Client: Which surface of the target does the binder cover? The target is a bacterial histidine triad (HIT) protein: MSDETCIFCDIAANKMPAFRIYEDDRTLAFADINPATPGHTLVIPKQHYVNIMELTPGDVAAVHQTVQRVARAIKATLKPEGIMIAQLNGAAAGQVIMHYHVHLIPRNPGDALSAMSWQMKPGDMAQIEKLAAQIASVL
The starting design is an 89-residue minibinder: DFFFYNLKYVYFTQKYLYNMVKYLLKKLKKNKFSKKEIKKMEEILKKVEKLLKKIENGEPLTEEEEKELDKLYKEMKKVYEKIRKLYNQ

In silico complex, binder last:
């Protein structure tokens, strides 16, 4: 039987331990204890939202202002050659904890994620045009 | 799927708390807890570790083991509360 309490809500409420990095009234940044690379950090809203479709515009802004602040701190301290910012929506995209969270992952040549690659190939132009129009039609 | 989703969530949350409590106990134990208290807390962690290893090995948990894991999660939260109160002391 799964626990109805969200672990990230509990972290935000200080009911679960975490290595906290930054906190304001709407957001929390804390270390991922299973880091993809050294310095891997998570930023969450304190309000519980499952995914990007659920956030209010105000909390989108608050979270991503904290993301920017923390990214600058990572750059200043760890001085990685890059920072990967990733946010996953749904199990198919790799989301495991259903509380919106943004990953900040310091990157350097030869790091643990170096073998990851995209299959870059030319697309079907007619299909691309059709899908673009379909997406636009509901905005 | 619902089945895989629930197992991944349970494993993640249990492993997270297990690792944090284990680390915090190692950092603080000799100064703030009796040997008896530490032994009891370590027994909780050992039971959790055993069940987590079954999951990592792809072995299904019985219904009784699932209930035990939930109970141990609550016990680990109580261990964390004791640690937190000592820091606020």
């Amino acid at each position: 039987m799964s626990d109805e309490t969200c672990i990230f809500c509990d972290i935000a409420a200080n009911k679960m331990p975490a290595f906290r990095i930054y906190e304001d009234d709407r957001t929390l940044a804390f270390a991922d204890i299973n880091p993809a690379t050294p310095g891997h950090t998570l930023v969450i809203p304190k309000q519980h939202y499952v995914n990007i479709m659920e956030l209010t515009p105000g909390d989108v802004a608050a979270v991503h202002q904290t993301v920017q602040r923390v990214a600058r701190a990572i750059k200043a301290t760890l001085k990685p050659e890059g920072i990967m910012i990733a946010q996953l929506n749904g199990a198919a995209a790799g989301q495991v904890i259903m509380h919106y969270h943004v990953h900040l992952i310091p990157r350097n040549p030869g790091d643990a994620l170096s073998a990851m690659s995209w299959q870059m190939k030319p697309g079907d132009m007619a299909q691309i045009e059709k899908l673009a129009a379909q997406i636009a039609s509901v905005l | 799927d619902f089945f895989f989703y629930n197992l991944k969530y349970v494993y993640f949350t249990q492993k997270y708390l297990y690792n944090m409590v284990k680390y915090l106990l190692k950092k603080l134990k000799k100064n703030k807890f009796s040997k008896k208290e530490i032994k009891k807390m370590e027994e909780i962690l050992k039971k959790v570790e055993k069940l987590l290893k079954k999951i990592e090995n792809g072995e299904p948990l019985t219904e009784e083991e699932e209930k035990e894991l939930d109970k141990l999660y609550k016990e680990m939260k109580k261990v964390y509360e004791k640690i937190r109160k000592l820091y606020n002391q």

Consultant: It covers a largely hydrophobic patch: the target's short helix bearing Ile7, Asp10 and Ile11, the loop from Asn14 to Phe19, and further loops carrying Ile33, Val96 and Ile97. The binder faces it mainly with its first and third helices. All structures and effects of sequence changes here are computed, not measured. Each mutant is compared with the working design, the best so far, which initially is the starting sequence.

Client: Tell me what swapping in Y9R, Y16H and L17Y does to affinity.

Consultant: It lowers predicted affinity sharply. In the binder's first helix, Tyr9 hydrogen-bonds to the target backbone at Thr5 and Ile7, Leu17 rests on target Met16 and Pro17, and Tyr16 lies among target Ile7, Ile11, Met16 and Ile33 while bonding to Pro17's backbone. The mutant has no reliable placement. Arginine and histidine may be too polar for this patch.

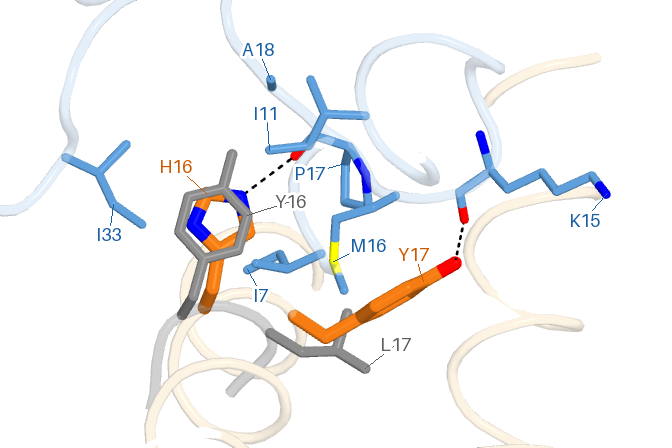
Y16H and L17Y near target Ile7, Met16 and Pro17, with old side chains gray, new ones orange and target residues blue. The close-ups each come from a single predicted structure, whose polar contacts are dashed; the text follows the consensus of the predictions, so the two can differ.

Client: Rate Y16K, L17R, L24N and E66V as positive, negative or null for affinity.

Consultant: Strongly negative, by prediction. Binder Leu24 normally leans on target Pro17, while Glu66, in the third helix, has no lasting contact. No dependable complex emerges, plausibly because three hydrophobic contact residues become charged or polar, and burying such groups means stripping away their water.

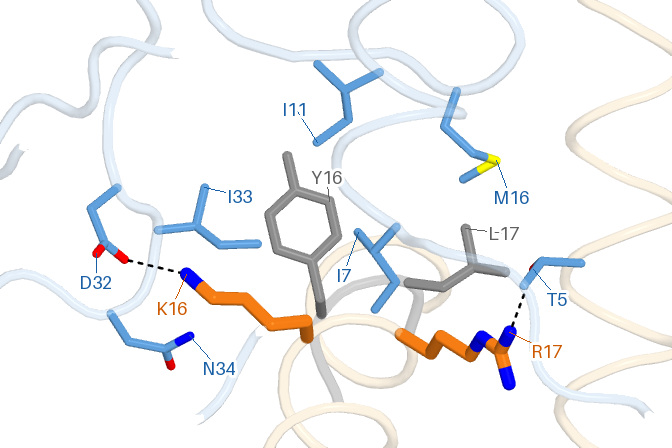
Y16K and L17R beside target Ile7, Ile11, Met16 and Ile33.

Client: Do Y9E, T13I and Y80W disrupt the association?

Consultant: No, predicted association is about the same. The binder shifts, and Glu9 gives up the tyrosine's backbone bonds and its contact with target Ile97. Ile13 meets target Ile7 as threonine does. In the third helix, Trp80 keeps target Met16 and Pro17 but drops Lys15. Either Tyr9's bonds are dispensable or the other swaps compensate.

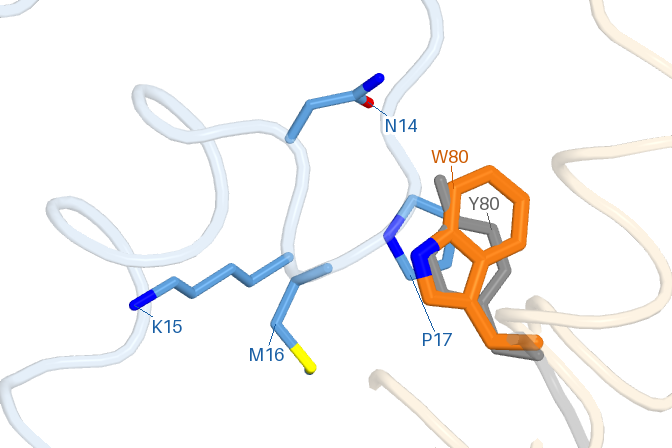
Y80W against target Asn14, Lys15, Met16 and Pro17.

Client: Would the Y5N, M20F mutant bind better or worse than the working design?

Consultant: Neither; it is predicted to be about equal. In the binder's opening loop, Asn5 trades tyrosine's contact with target Met98 for a graze of Ala91, and binder Tyr80 loses target Lys15. Phe20 covers target Pro17, Ala18, Phe19 and Ile33 just as methionine does, suggesting room for another large nonpolar group.

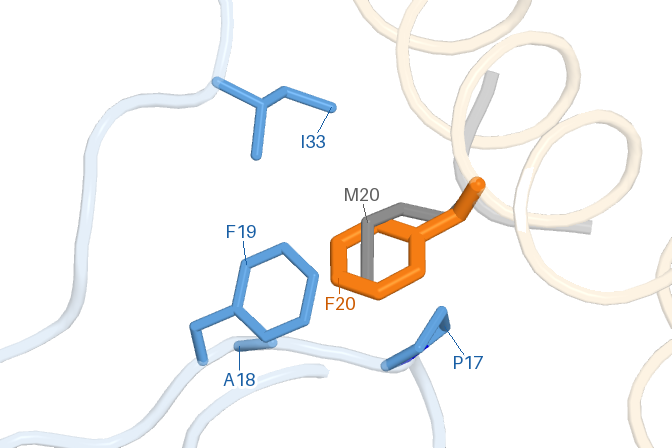
M20F over target Pro17, Ala18, Phe19 and Ile33.

Client: Do Y5F, Y16I and M20Y leave binding unchanged?

Consultant: No, predicted binding falls steeply, with no credible docked arrangement. Isoleucine keeps binder position 16 hydrophobic but lacks tyrosine's reach and hydroxyl, so greasiness alone may not suffice. The hydroxyl added at 20 or removed at 5 could also contribute.

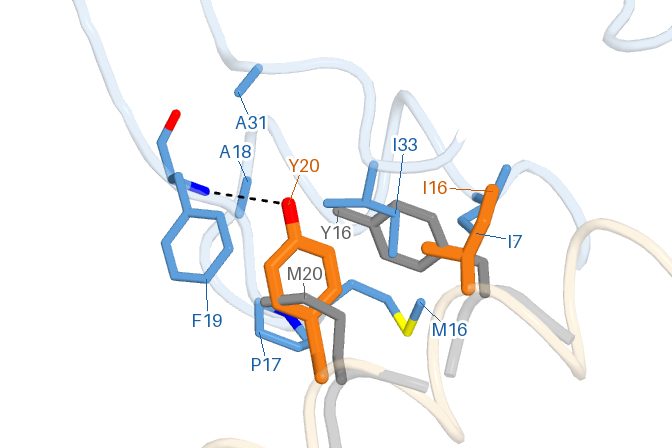
M20Y and Y16I near target Ile7, Pro17, Phe19 and Ile33.

Client: Are Y80W and R84K expected to enhance or reduce affinity?

Consultant: They are expected to enhance it, and this becomes the working design. Binder Trp80 lies on target Met16 and Pro17. A turn further along the third helix, Lys84 hydrogen-bonds to the backbone of target Asn14, which arginine only brushes. That bond may help, though the earlier Y80W mutant carries other swaps and cannot separate the two.

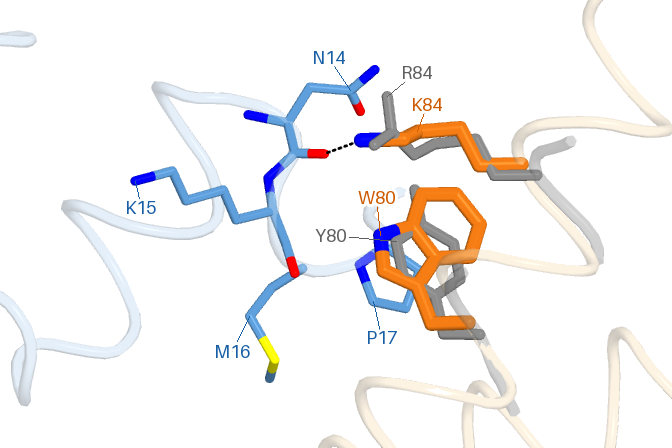
Y80W and R84K alongside target Asn14 through Pro17.

Client: Tell me the effect of Y5N, T13S, L17Y and Y73I on affinity.

Consultant: A large predicted drop. Binder Asn5 loses target Val96 and Met98, Tyr17 keeps Met16 but not Pro17, and Ile73 gives up a faint touch on Met16. Ser13 still meets target Ile7. The binder moves, and its Tyr9 contacts vanish. New hydrogen bonds from binder Asp1 to target Val96 and His101 apparently cannot compensate.

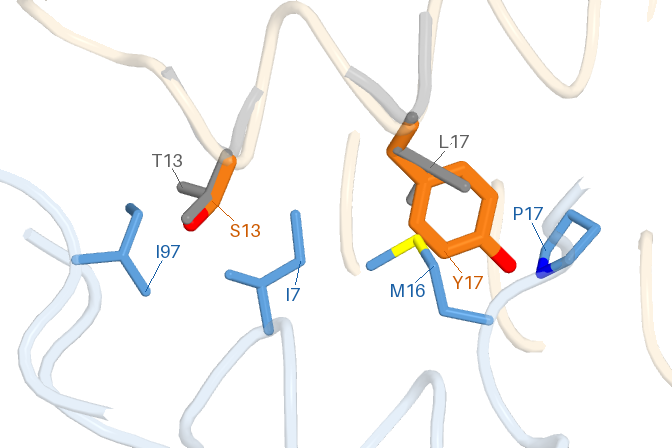
L17Y and T13S near target Ile7, Met16, Pro17 and Ile97.

Client: How would you rate Y5F, F12V, N19E and K84A?

Consultant: Very negative, most likely; the prediction finds no trustworthy pose. Phe5 has no hydroxyl, Val12 shrinks a side chain resting on target Ile97, and Glu19 brings charge near target Ile33. Ala84 cannot make lysine's bond to target Asn14. Any of these could be responsible.

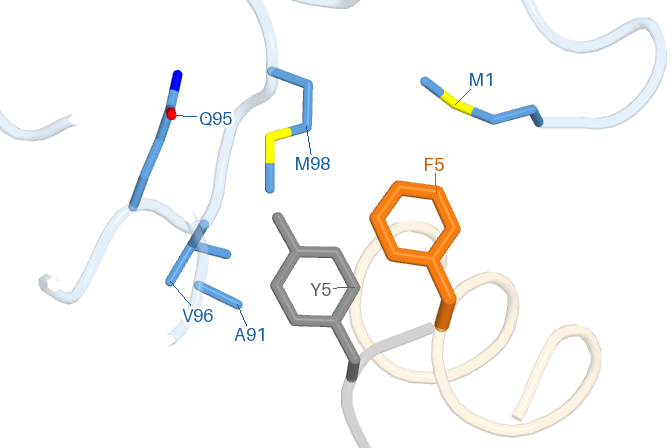
Y5F near target Ala91, Gln95, Val96 and Met98.

Client: Do F3Y, Y5H, Y9E and K47R disrupt association?

Consultant: No, they are predicted to promote it, and all four join the working design. Binder His5 sits against target Val96 and Met98 without tyrosine's backbone bond. Glu9 keeps target Ile97 but loses the bonds to Thr5 and Ile7. Position 3, in the opening loop, and 47, in the second helix, stay off the target. The contacts don't explain the gain.

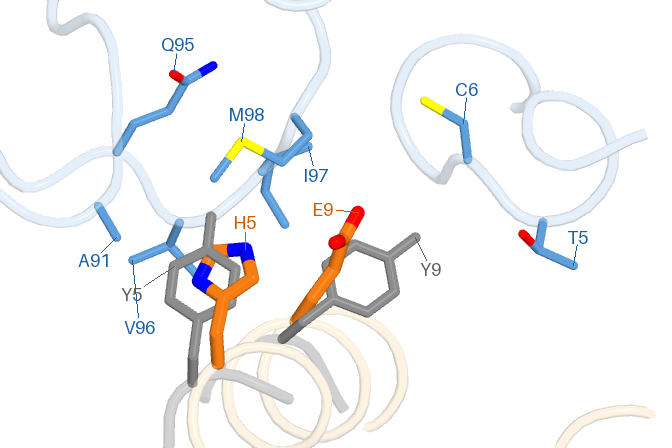
Y5H and Y9E beside target Thr5, Val96, Ile97 and Met98.

Client: Would a mutant with E9Y and Y16M bind better or worse?

Consultant: Much worse, in the prediction. Binder Tyr9 regains a backbone bond to target Thr5. Met16 on the binder keeps target Ile7 and Ile33, but loses Ile11, Met16 and the bond to Pro17, while binder Phe12 leaves target Ile7. Since earlier working designs accommodate Tyr9, I suspect mainly the loss of Tyr16's ring and hydroxyl.

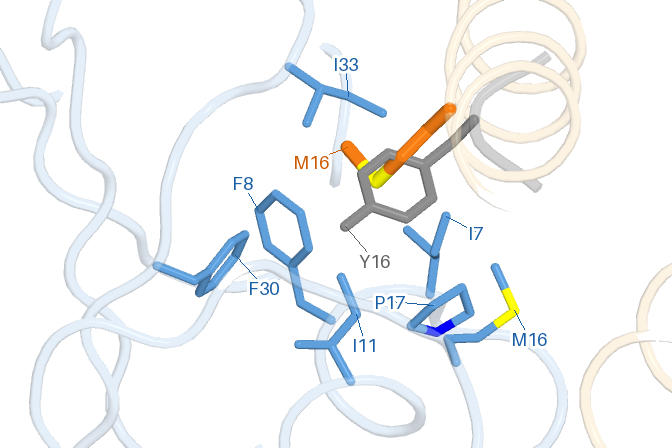
Y16M among target Ile7, Ile11, Met16, Pro17 and Ile33.

Client: Is binding unchanged by F12L and M20Q?

Consultant: No, modelled binding goes far down. Binder Leu12 holds target Ile97 and picks up Val96, but lets go of Ile7. Gln20 keeps target Pro17 and Ile33 while losing Ala18 and Phe19. A smaller side chain and a polar amide probably cover this hydrophobic surface less well.

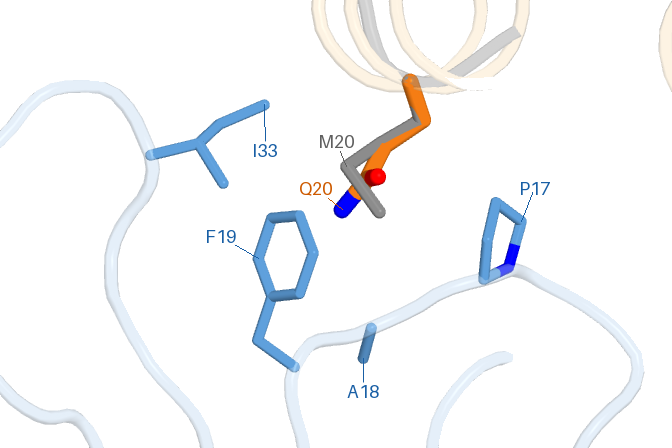
M20Q next to target Pro17, Ala18, Phe19 and Ile33.

Client: Should I expect L7E and L86E to enhance affinity or reduce it?

Consultant: Expect enhancement; both enter the working design. Neither position, in the binder's first and third helices respectively, contacts the target before or after, and binder His5 actually loses target Val96 and Met98. Glutamate may suit solvent-facing sites better than leucine, but the interface offers no explanation.

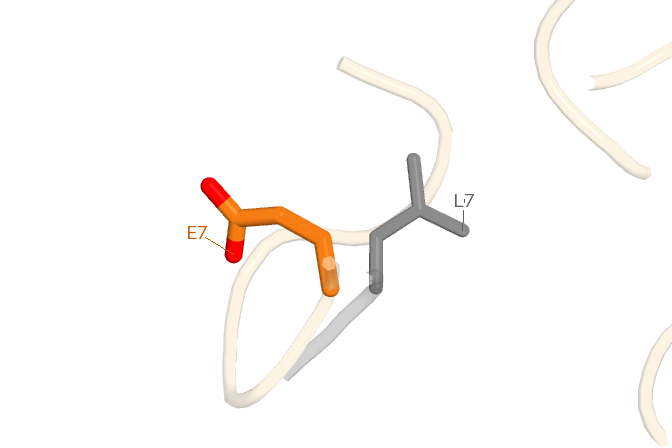
L7E, with no target residue close enough to be drawn.

Client: Tell me what E9N and W80F do to affinity.

Consultant: They lower it greatly, as modelled. In the working design, binder Trp80 now hydrogen-bonds to both the backbone and side chain of target Asn14. Phe80 still covers target Lys15, Met16 and Pro17, but its ring cannot donate such bonds. Binder Asn9 only skims target Ile97, which glutamate rests on, and the pose changes. The missing indole is a plausible cause.

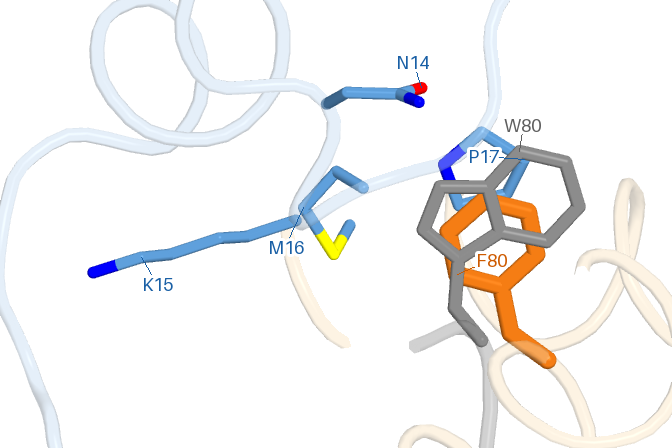
W80F facing target Asn14, Lys15, Met16 and Pro17.

Client: Rate K15Q with E63K: positive, negative or null?

Consultant: Null, by prediction. Binder positions 15 and 63, in the first and third helices, make no persistent target contact with either old or new residues, which fits the lack of effect.

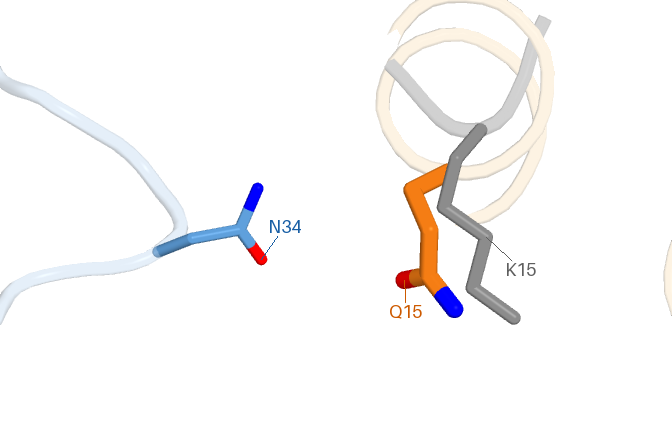
K15Q in the vicinity of target Asn34.

Client: Is association disrupted by K15Q, V79A and E81K?

Consultant: Yes, predicted association weakens. Binder Gln15 just grazes target Asn34, and third-helix positions 79 and 81 remain out of contact, so the interface gives little clue. As K15Q is tolerated in the previous mutant, I suspect the other two, perhaps through the binder's own packing or charge.

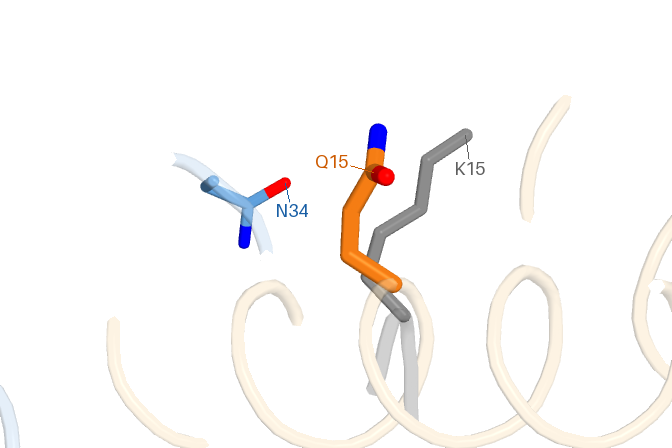
K15Q shown with target Asn34.

Client: Would F12M, Y73F and W80Y bind better or worse than the working design?

Consultant: Far worse, computationally. Binder Tyr73 by now lies against target Thr5, Ile7, Asp10 and Met16 and hydrogen-bonds to Asp10; Phe73, lacking the hydroxyl, retains only Met16. Tyr80 keeps the side-chain bond to target Asn14 but not the backbone one. Binder Met12 exchanges target Ile7 for Val96, and the binder repositions. Several anchors seem to loosen together.

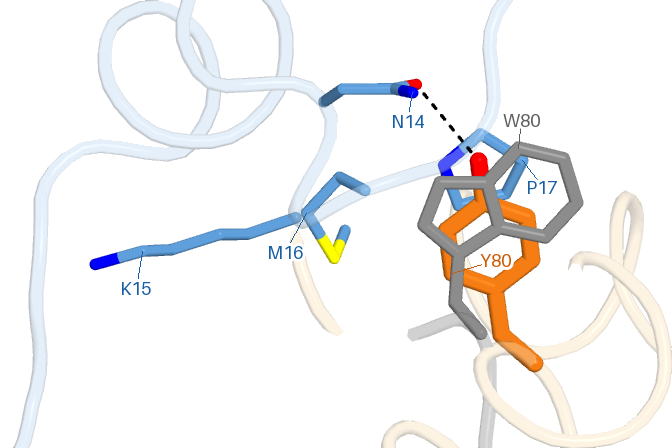
W80Y beside target Asn14 through Pro17.

Client: Do T13I, N19Y and L28M leave binding as it is?

Consultant: No, predicted binding goes up, and the working design takes all three. Binder Ile13 nestles against target Ile7, which threonine now scarcely reaches. Tyr19 skims target Ile33 and Asn34, as asparagine does, and position 28 stays clear. The added hydrophobic contact may help, although T13I is never isolated and also appears in an earlier neutral mutant.

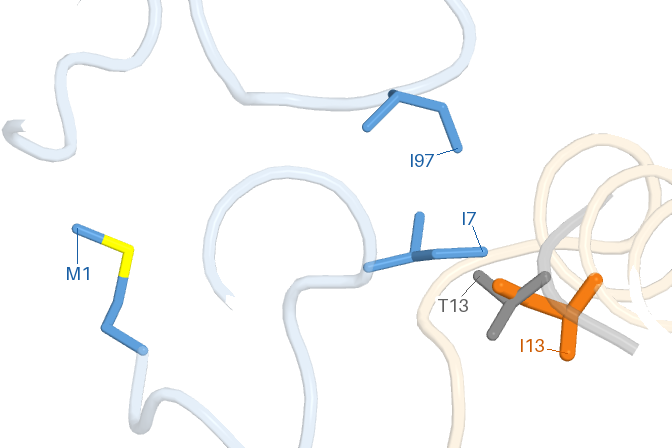
T13I near target Met1, Ile7 and Ile97.

Client: Are E9S and M20R expected to be enhancing or reducing?

Consultant: Expected to be strongly reducing. Binder Arg20 leaves target Phe19 for Met16 and Ile33 and bonds to Pro17's backbone. Ser9 retains only a light touch on target Val96. As the binder shifts, its Tyr19, Tyr23 and Trp80 gain contacts, but Lys8 loses target Val96 and Phe12 loses Ile7 and Phe8. A charge on this nonpolar patch probably forces a poorer fit.

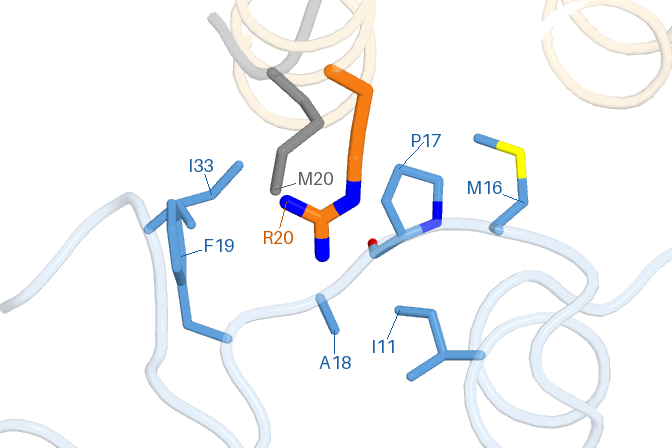
M20R among target Met16, Pro17, Phe19 and Ile33.

Client: Which design comes out best overall?

Consultant: The one carrying F3Y, Y5H, L7E, Y9E, T13I, N19Y, L28M, K47R, Y80W, R84K and L86E. It has a confidently modelled interface and is predicted to bind far better than the start: DFYFHNEKEVYFIQKYLYYMVKYLLKKMKKNKFSKKEIKKMEEILKRVEKLLKKIENGEPLTEEEEKELDKLYKEMKKVWEKIKKEYNQ

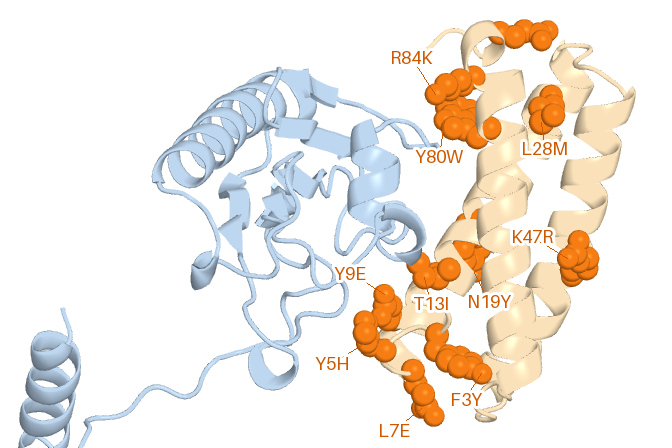
The whole final complex, with the target pale blue, the binder pale orange and side chains that differ from the start as orange spheres.

Client: So what does this target want from a binder?

Consultant: The predictions favor a hydrophobic first helix centered on Tyr16, whose ring fits among target Ile7, Ile11, Met16 and Ile33 and which bonds to Pro17's backbone. Around it, they favor binder Phe12 across target Ile7, Phe8 and Ile97, Ile13 on Ile7, and a large nonpolar residue at 20, methionine or possibly phenylalanine, over Pro17 and Phe19. Binder Lys8, Tyr23 and Leu24 cover target Val96, Phe19 and Pro17 respectively.

On the third helix, they favor side chains that combine packing with polar bonds: Tyr73 and Lys77 hold target Asp10 by a hydrogen bond and a salt bridge, while Trp80 and Lys84 bond to Asn14. Binder Met76 and Trp80 cover target Met16 and Pro17.

They disfavor replacing the binder's Tyr16, Leu17 or Tyr73, shrinking Phe12 or Trp80, and putting polar or charged groups at 20. Every mutant combines swaps, so these preferences are inferred from recurring patterns.